A phenylalanine near the N terminus marks this site on the target, a RelE/ParE family toxin of a type II toxin-antitoxin system from Acidobacteriota. It sits on a strand beside two helices, in a hydrophobic patch ringed by charged residues. Every structure and binding outcome here comes from prediction, with nothing measured.

Target: MRVVFSSAAERDVKRALDFYLDEAGAEVADDFIDCLEAKLDRIKTNPEIYRVVAKDLRRAELDRYPYSIVYRIVNKSLIRVTTVRHHKQHPDFGLRR

Starting nanobody: QVQLVESGGGSVQAGGSLRLSCAASGNTGRLYAMGWFRQGPGKEREGVASIITKDGTTYYTDSVKGRFTISQDNAKNTIYLQMNSLKPEDTAMYFCAGSLFEPVDSVDSISYSYWGRGTQVTVSS

Predicted starting complex, target first:
Amino acid sequence: MRVVFSSAAERDVKRALDFYLDEAGAEVADDFIDCLEAKLDRIKTNPEIYRVVAKDLRRAELDRYPYSIVYRIVNKSLIRVTTVRHHKQHPDFGLRR
Amino acid sequence: QVQLVESGGGSVQAGGSLRLSCAASGNTGRLYAMGWFRQGPGKEREGVASIITKDGTTYYTDSVKGRFTISQDNAKNTIYLQMNSLKPEDTAMYFCAGSLFEPVDSVDSISYSYWGRGTQVTVSS
């Protein structure tokens, strides 16, 4: 199973990595990437483990960081990550009731 | 964390050759691709060449095809850039970069998460 990132998702990861490097240092930045890779491995092992949240998009939340991997299953051998999104606490949750 | 350290830069006359090296250390197993980027005086940073570490697939920007060769030594976690037939317009700071994931565009800097500090290459007439 291959995983490819869209350009937007690559920008998302780079921004998050730079943020943690600047604000918390290399050990936290490594742990962020470890969490990201662990969740990607979970998705690669069982692509349907996380339910569809919009159309054909699925969302997997990282364990220790307020980020989610948004992805789609392109075919039996390919997953595309479209976004790596920082969670928001405000109106999106309230407006979705 | 991955660290990238470039070496081999310097001054050379037009028509000459240089070989750049980039050594990766740390969590190097997480690197999908490595590549060379350059930024000349008053220019935007541009991709030069890249290599997929797993299978050795290479990519080159048009301006260096036939003159530059990227290669790797996986046992040493090192990539090289052999630069032949150097021209004054090749003068730039050359940066090594590494990606975590398959690059959307192998020569677009947005696809690369790790960067070295660069090594200067100066080609005089």

Numbering runs sequentially along each chain, without an antibody scheme. That phenylalanine is the target's F5, and F101 in the binder's CDR3 rests against it and the target's V13, L36 and L40. From CDR1, the binder's R30 forms salt bridges with the target's D34 and E37.

## Candidate 1: positions 102, 104 and 112

E102L+V104S+Y112R makes the nanobody less likely to bind, by the model. In the starting design, E102 forms a salt bridge with the target's R2, V104 lies against its S6 and E10, and Y112 grazes its K14. The variant cannot be placed reliably, and the three CDR3 mutations cannot be judged separately.

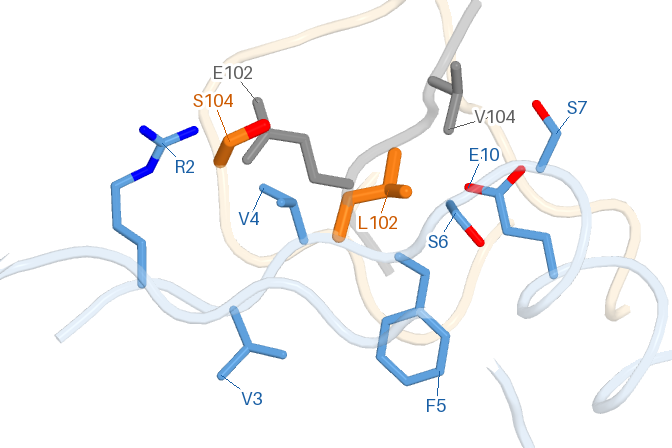
V104S and E102L, laid onto the earlier pose near target R2, S6 and E10, with old side chains gray, new ones orange and target residues blue. Each close-up shows one of several predicted models, with close polar atoms joined by dashes; the description keeps to bonds found in a majority of the models.

## Candidate 2: positions 30 and 103

R30L+P103Y also lowers the predicted chance of binding, and leaves the pose uncertain. Leucine might cover the target's I33 as arginine does, but cannot pair with its D34 and E37. Replacing P103, which only brushes the target's E10, may also loosen CDR3.

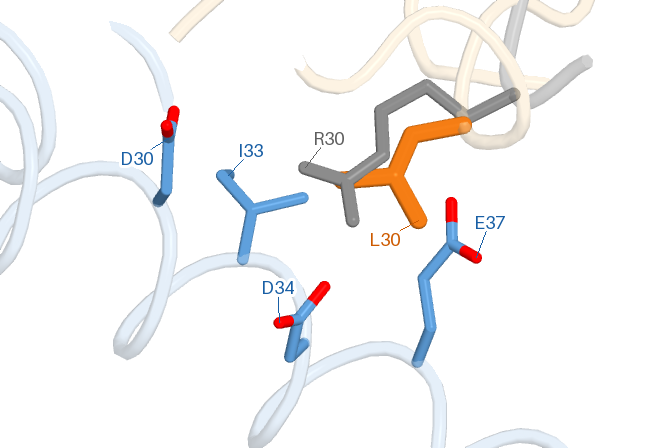
R30L beside target D30, I33, D34 and E37.

## Candidate 3: positions 112 and 113

With Y112V+S113D, the model finds binding less likely. Both original residues skim the target's K14, and S113 also its L17. An aspartate might seem to suit the lysine, but no dependable pose emerges, and such light contacts do not explain the loss.

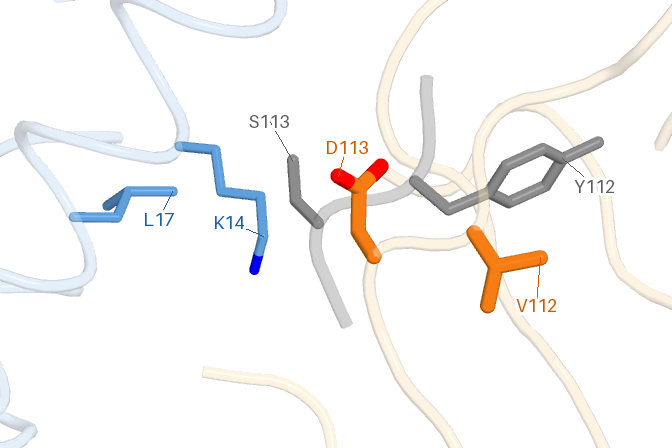
S113D and Y112V near target K14 and L17.

## Candidate 4: position 101

F101G alone is less likely to bind than the starting design, by the model. Glycine removes the ring that sits among the target's F5, V13, L36 and L40, and the binder no longer has a clear position. This suggests that the ring is a hydrophobic anchor.

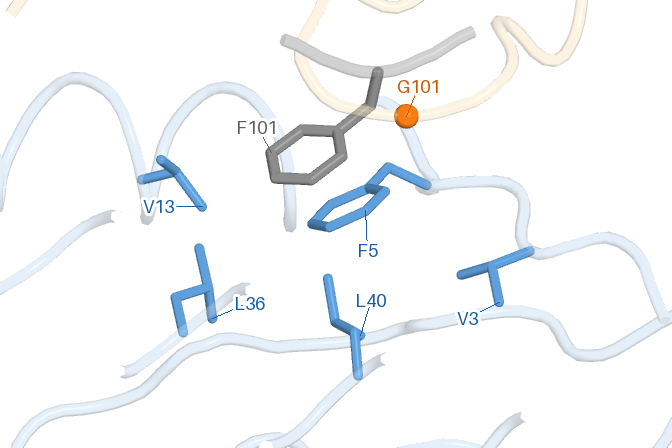
F101G among target F5, V13, L36 and L40.

## Candidate 5: position 104

V104L leaves the predicted likelihood of binding about the same and is not kept. Valine lies against the target's S6 and E10, with a backbone hydrogen bond to E10, whereas leucine only skims that stretch. The binder's R30 gains contact with the target's D30. Extra hydrophobic bulk seems to add little here.

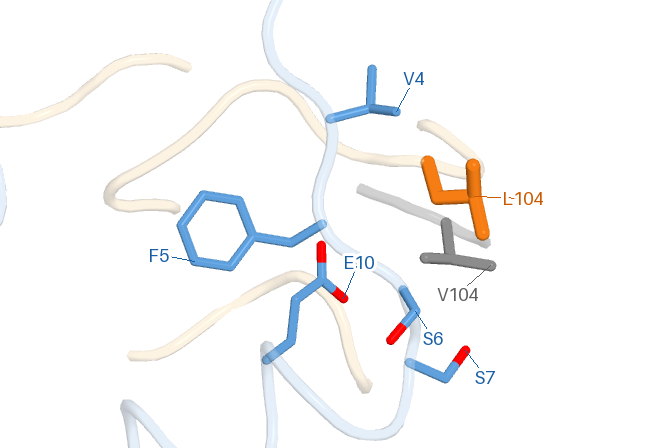
V104L near target F5, S6, S7 and E10.

## Candidate 6: position 104

V104D is far more likely to bind, by the model, and becomes the best design so far. The pose shifts, and residue 104 leaves the target's S6 and E10 to lie against its V4 and R80, making a salt bridge with R80 and a backbone-to-backbone hydrogen bond with F5. The charge pair plausibly holds CDR3 along the target's strand, as neither valine nor leucine could.

The binder's L100 moves from the target's I33 to E10, gaining a backbone hydrogen bond there. Its Q1 and S111 lose their hydrogen bonds to the target's D30 and E10, respectively.

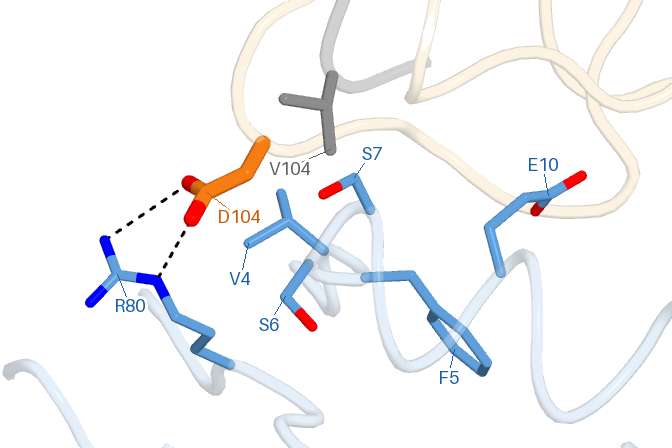
V104D with target V4, F5, E10 and R80.

## Candidate 7: positions 27 and 110

Adding N27H+I110R makes binding more likely in the model, and both mutations are carried forward. In CDR1, histidine keeps asparagine's hydrogen bond to the target's D30. In CDR3, arginine gives up isoleucine's contacts with the target's S7 and R11 and brings a like charge near R11. These contacts do not account for the gain.

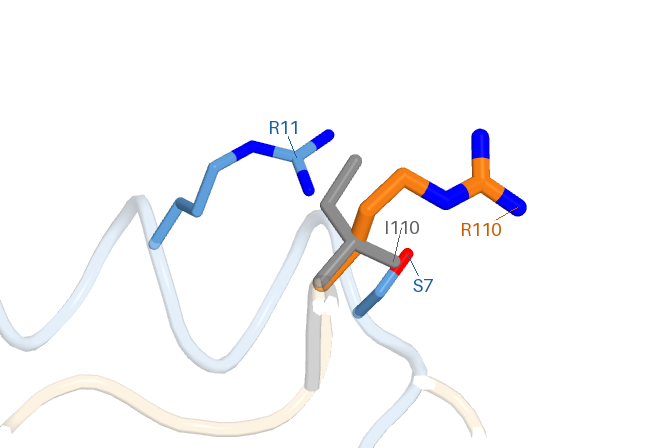
I110R near target S7 and R11.

## Candidate 8: positions 104, 108 and 113

D104M+D108Y+S113E is far less likely to bind than the best design so far, by the model, and has no reliable pose. Methionine cannot form the salt bridge to the target's R80. Glutamate replaces a serine that hydrogen-bonds to the target's E10, possibly setting acid against acid. D108 only brushes the target's S7.

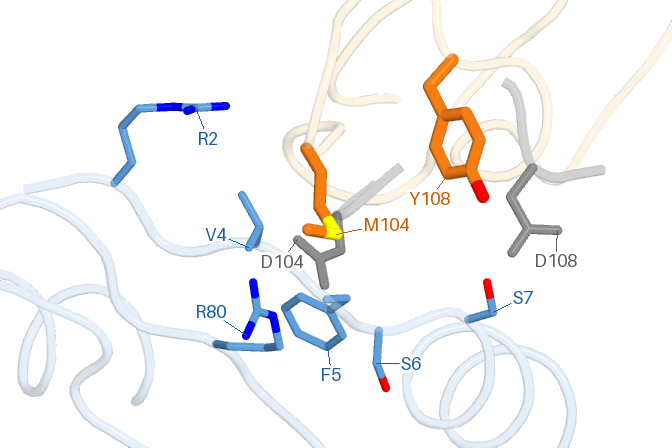
D104M and D108Y near target V4, F5, S7 and R80.

## Candidate 9: positions 104, 111 and 113

For D104M+S111G+S113G, predicted binding becomes less likely. Here a pose survives, with M104 against the target's V4, S6 and R80, but without the salt bridge or the backbone bond to F5. G113 loses serine's hydrogen bond to the target's E10, while position 111 stays peripheral. The missing polar bonds probably outweigh new contacts between the binder's H27 and the target's L21 and A26.

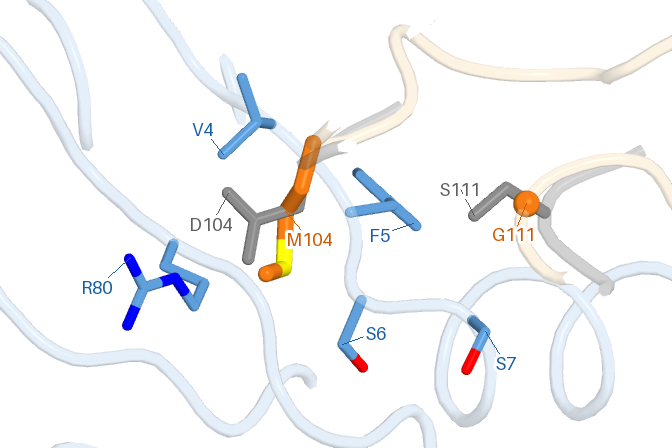
D104M and S111G near target V4, S6, S7 and R80.

## Candidate 10: position 111

S111G on its own makes no real difference to the modelled chance of binding and is set aside. Glycine, like serine, just grazes the target's S7 and E10, and the binder's R110 no longer sits close to the target's R11. The previous loss therefore more probably comes from positions 104 and 113.

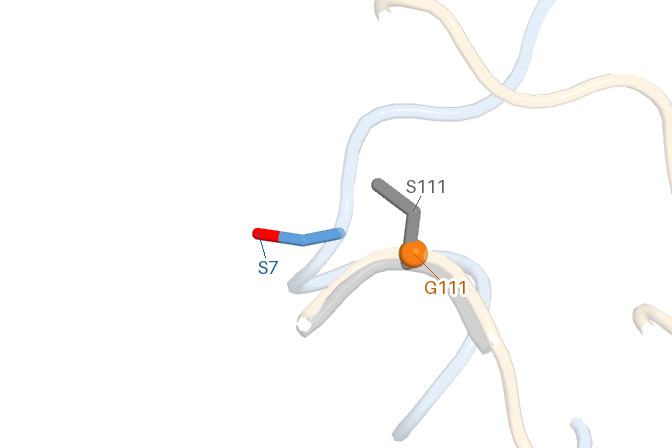
S111G beside target S7.

## Candidate 11: positions 102, 110 and 111

The model rates E102M+R110Y+S111R far less likely to bind and cannot settle on a pose. Methionine gives up E102's salt bridge to the target's R2. Tyrosine removes a positive charge near the target's R11, but arginine adds a long charged side chain next door. No single mutation can be blamed.

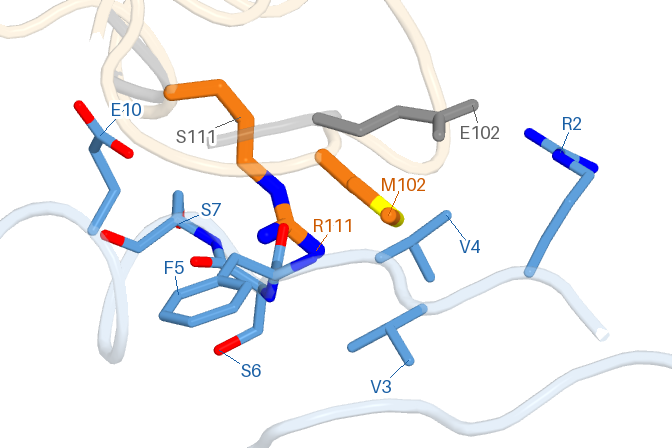
E102M and S111R, laid onto the earlier pose near target R2, F5, S7 and E10.

## Candidate 12: positions 113 and 114

S113R+Y114W sharply reduces the predicted likelihood of binding. R113 lies across the target's E10, R11 and K14, losing serine's hydrogen bond to E10 and placing like charge near R11. W114 keeps tyrosine's contact with the target's K14 and reaches L17, while the binder's L100 loses both, and D104 loses the target's V4. The larger pair may be crowding out useful contacts.

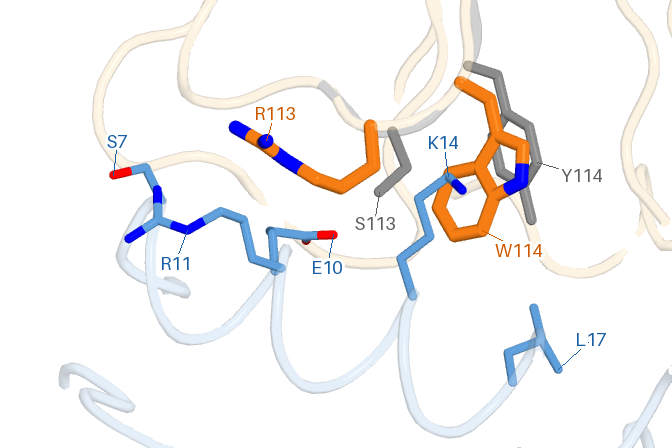
S113R and Y114W against target E10, R11, K14 and L17.

## Candidate 13: positions 102, 104 and 111

E102M+D104W+S111N comes out far less likely to bind, by the model. It removes both acids that pair with the target's R2 and R80, and enlarges the serine near its S7 and E10. The pose becomes uncertain, consistent with this stretch of CDR3 needing a charged tether.

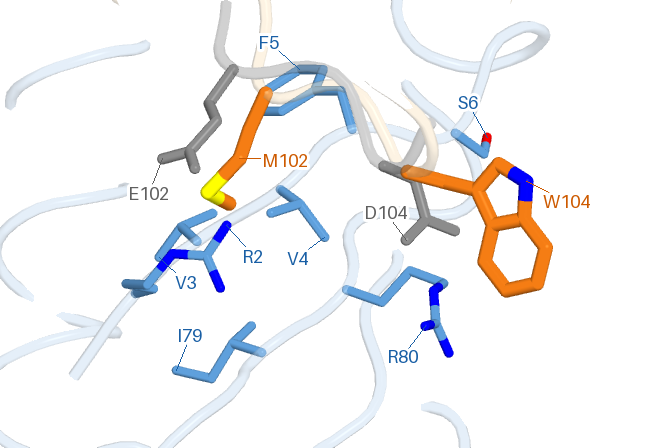
D104W and E102M, laid onto the earlier pose near target R2, V4, F5 and R80.

## Candidate 14: positions 99, 104 and 111

Binding is again far less likely in the model with S99N+D104N+S111H, and no trustworthy pose remains. Asparagine keeps D104's shape but lacks the charge for a salt bridge with the target's R80. That is a tempting explanation, although two serines that graze the target's E10 grow at the same time.

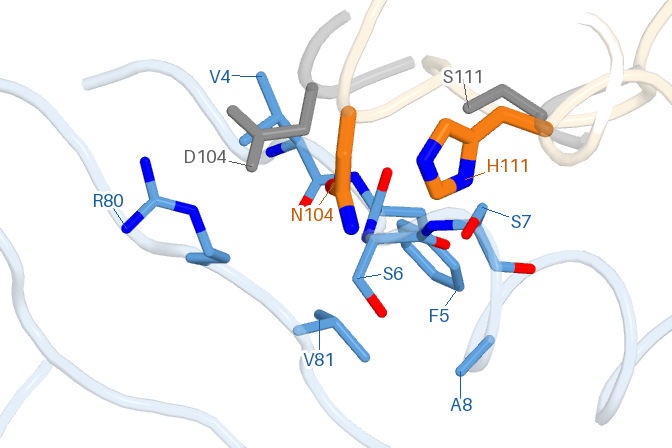
D104N and S111H, laid onto the earlier pose near target F5, S7 and R80.

## Candidate 15: position 103

P103I is less likely to bind, by the model. Proline lightly touches the target's V4 and F5, and isoleucine its F5 and E10, while the binder's Q1 gains contact with the target's L21. These small changes explain little. Proline may instead help by restraining the backbone between residues 102 and 104, which both bond to the target's strand.

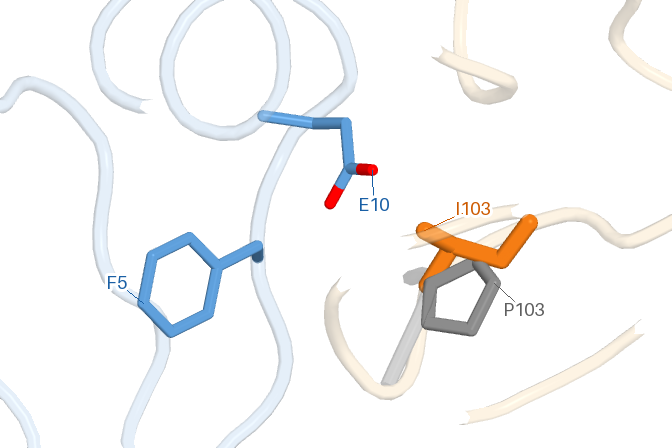
P103I near target F5 and E10.

## Candidate 16: positions 102, 107 and 111

E102V+V107L+S111G raises the predicted chance of binding and becomes the best design so far. V102 loses the salt bridge to the target's R2 and contact with its V4, but keeps the backbone bond to F5, perhaps helped by valine's preference for strands. Residue 107 has no lasting target contact before or after, and G111 still grazes the target's S7 and E10.

Elsewhere, the binder's Y32 gains a hydrogen bond to the target's E37, and Q1 meets the target's L21. One like-charge pair, binder R110 with target R11, gives way to another, binder K54 with target K44. S111G was neutral alone, but the gain cannot be assigned to either other mutation.

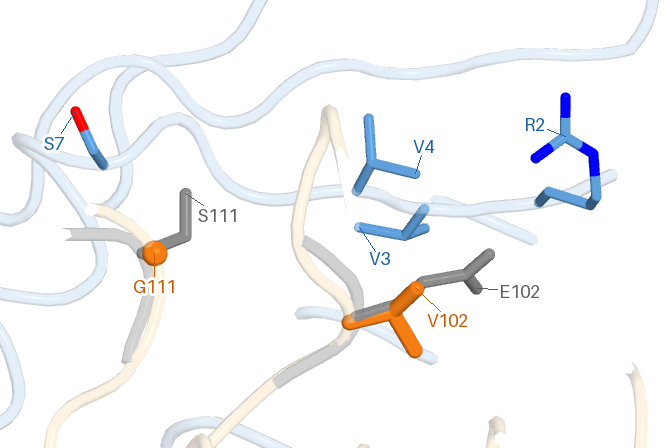
E102V and S111G near target R2, V4 and S7.

## Candidate 17: position 111

With G111Y, the design is far less likely to bind, by the model. Glycine sits lightly beside the target's S7 and E10, whereas with tyrosine the binder cannot be placed with confidence. Since serine and glycine are both tolerated, the likeliest reading is that there is little room here.

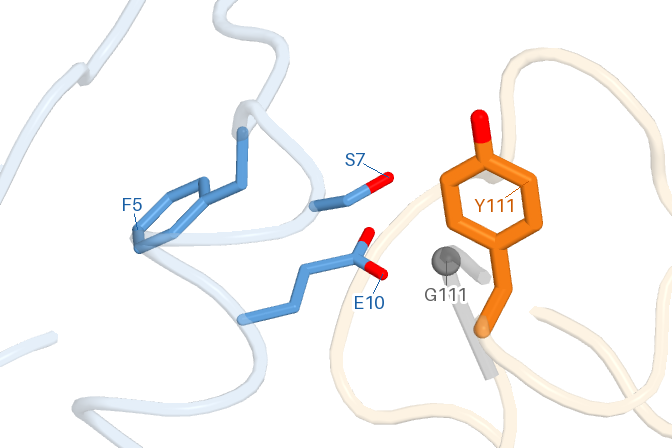
G111Y near target F5, S7 and E10.

## Candidate 18: positions 101, 110 and 111

F101W+R110N+G111K makes predicted binding far less likely, despite some attractive new bonds. In a shifted pose, W101 hydrogen-bonds to the target's E37 and reaches L17, but loses L40 and the backbone bond to E10. K111 forms a salt bridge with the target's E10, while N110 loses arginine's light contacts with S7 and R11. The binder's L100 also loses its backbone bond to the target's E10, and R30 leaves the target's I33. Added bulk at 101 or 111 may be unseating the loop.

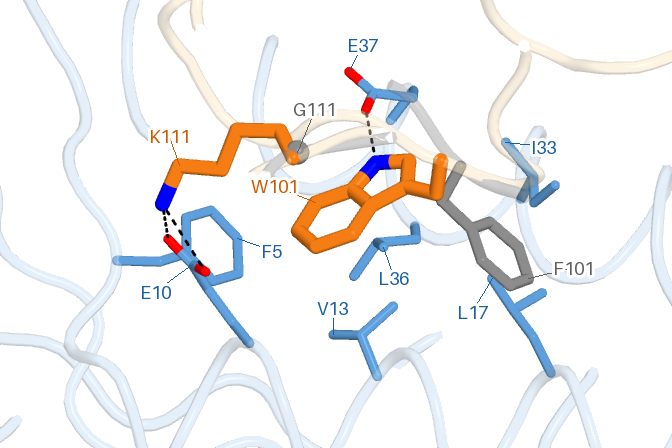
F101W and G111K near target F5, E10, L17 and E37, with the old binder laid onto the new pose.

## What the target wants

The best design overall is candidate 16, carrying N27H+E102V+V104D+V107L+I110R+S111G. By the model, it is far more likely to bind than the starting nanobody, and its interface is confidently predicted.

Final nanobody: QVQLVESGGGSVQAGGSLRLSCAASGHTGRLYAMGWFRQGPGKEREGVASIITKDGTTYYTDSVKGRFTISQDNAKNTIYLQMNSLKPEDTAMYFCAGSLFVPDDSLDSRGYSYWGRGTQVTVSS

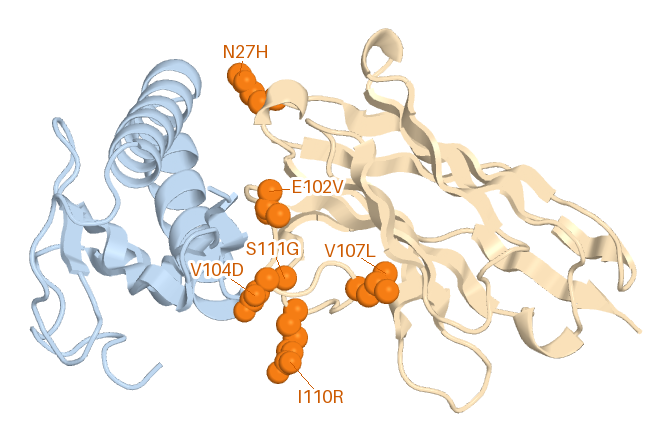
The final complex, with the target pale blue, the binder pale orange and side chains that differ from the start as orange spheres.

The predictions favor a CDR3 with phenylalanine at 101, set among the target's F5, V13, L36 and L40, and leucine at 100 against its E10, V13, K14 and L17. The clearest gain comes from aspartate at 104, paired with the target's R80. The backbones of binder residues 102 and 104 bond to the target's F5, with proline preferred between them, and 102 need not be acidic.

Around this core, the favored design uses S113 to hydrogen-bond to the target's E10 and Y114 to rest on its K14. In CDR1, H27, R30 and Y32 offer hydrogen bonds and positive charge to the target's acidic D30, D34 and E37.

The predictions argue against removing the ring at 101 or placing anything large at 111. With less certainty, because those mutations came in groups, they also disfavor losing the charge at 30 or 104, or enlarging 101, 113 and 114.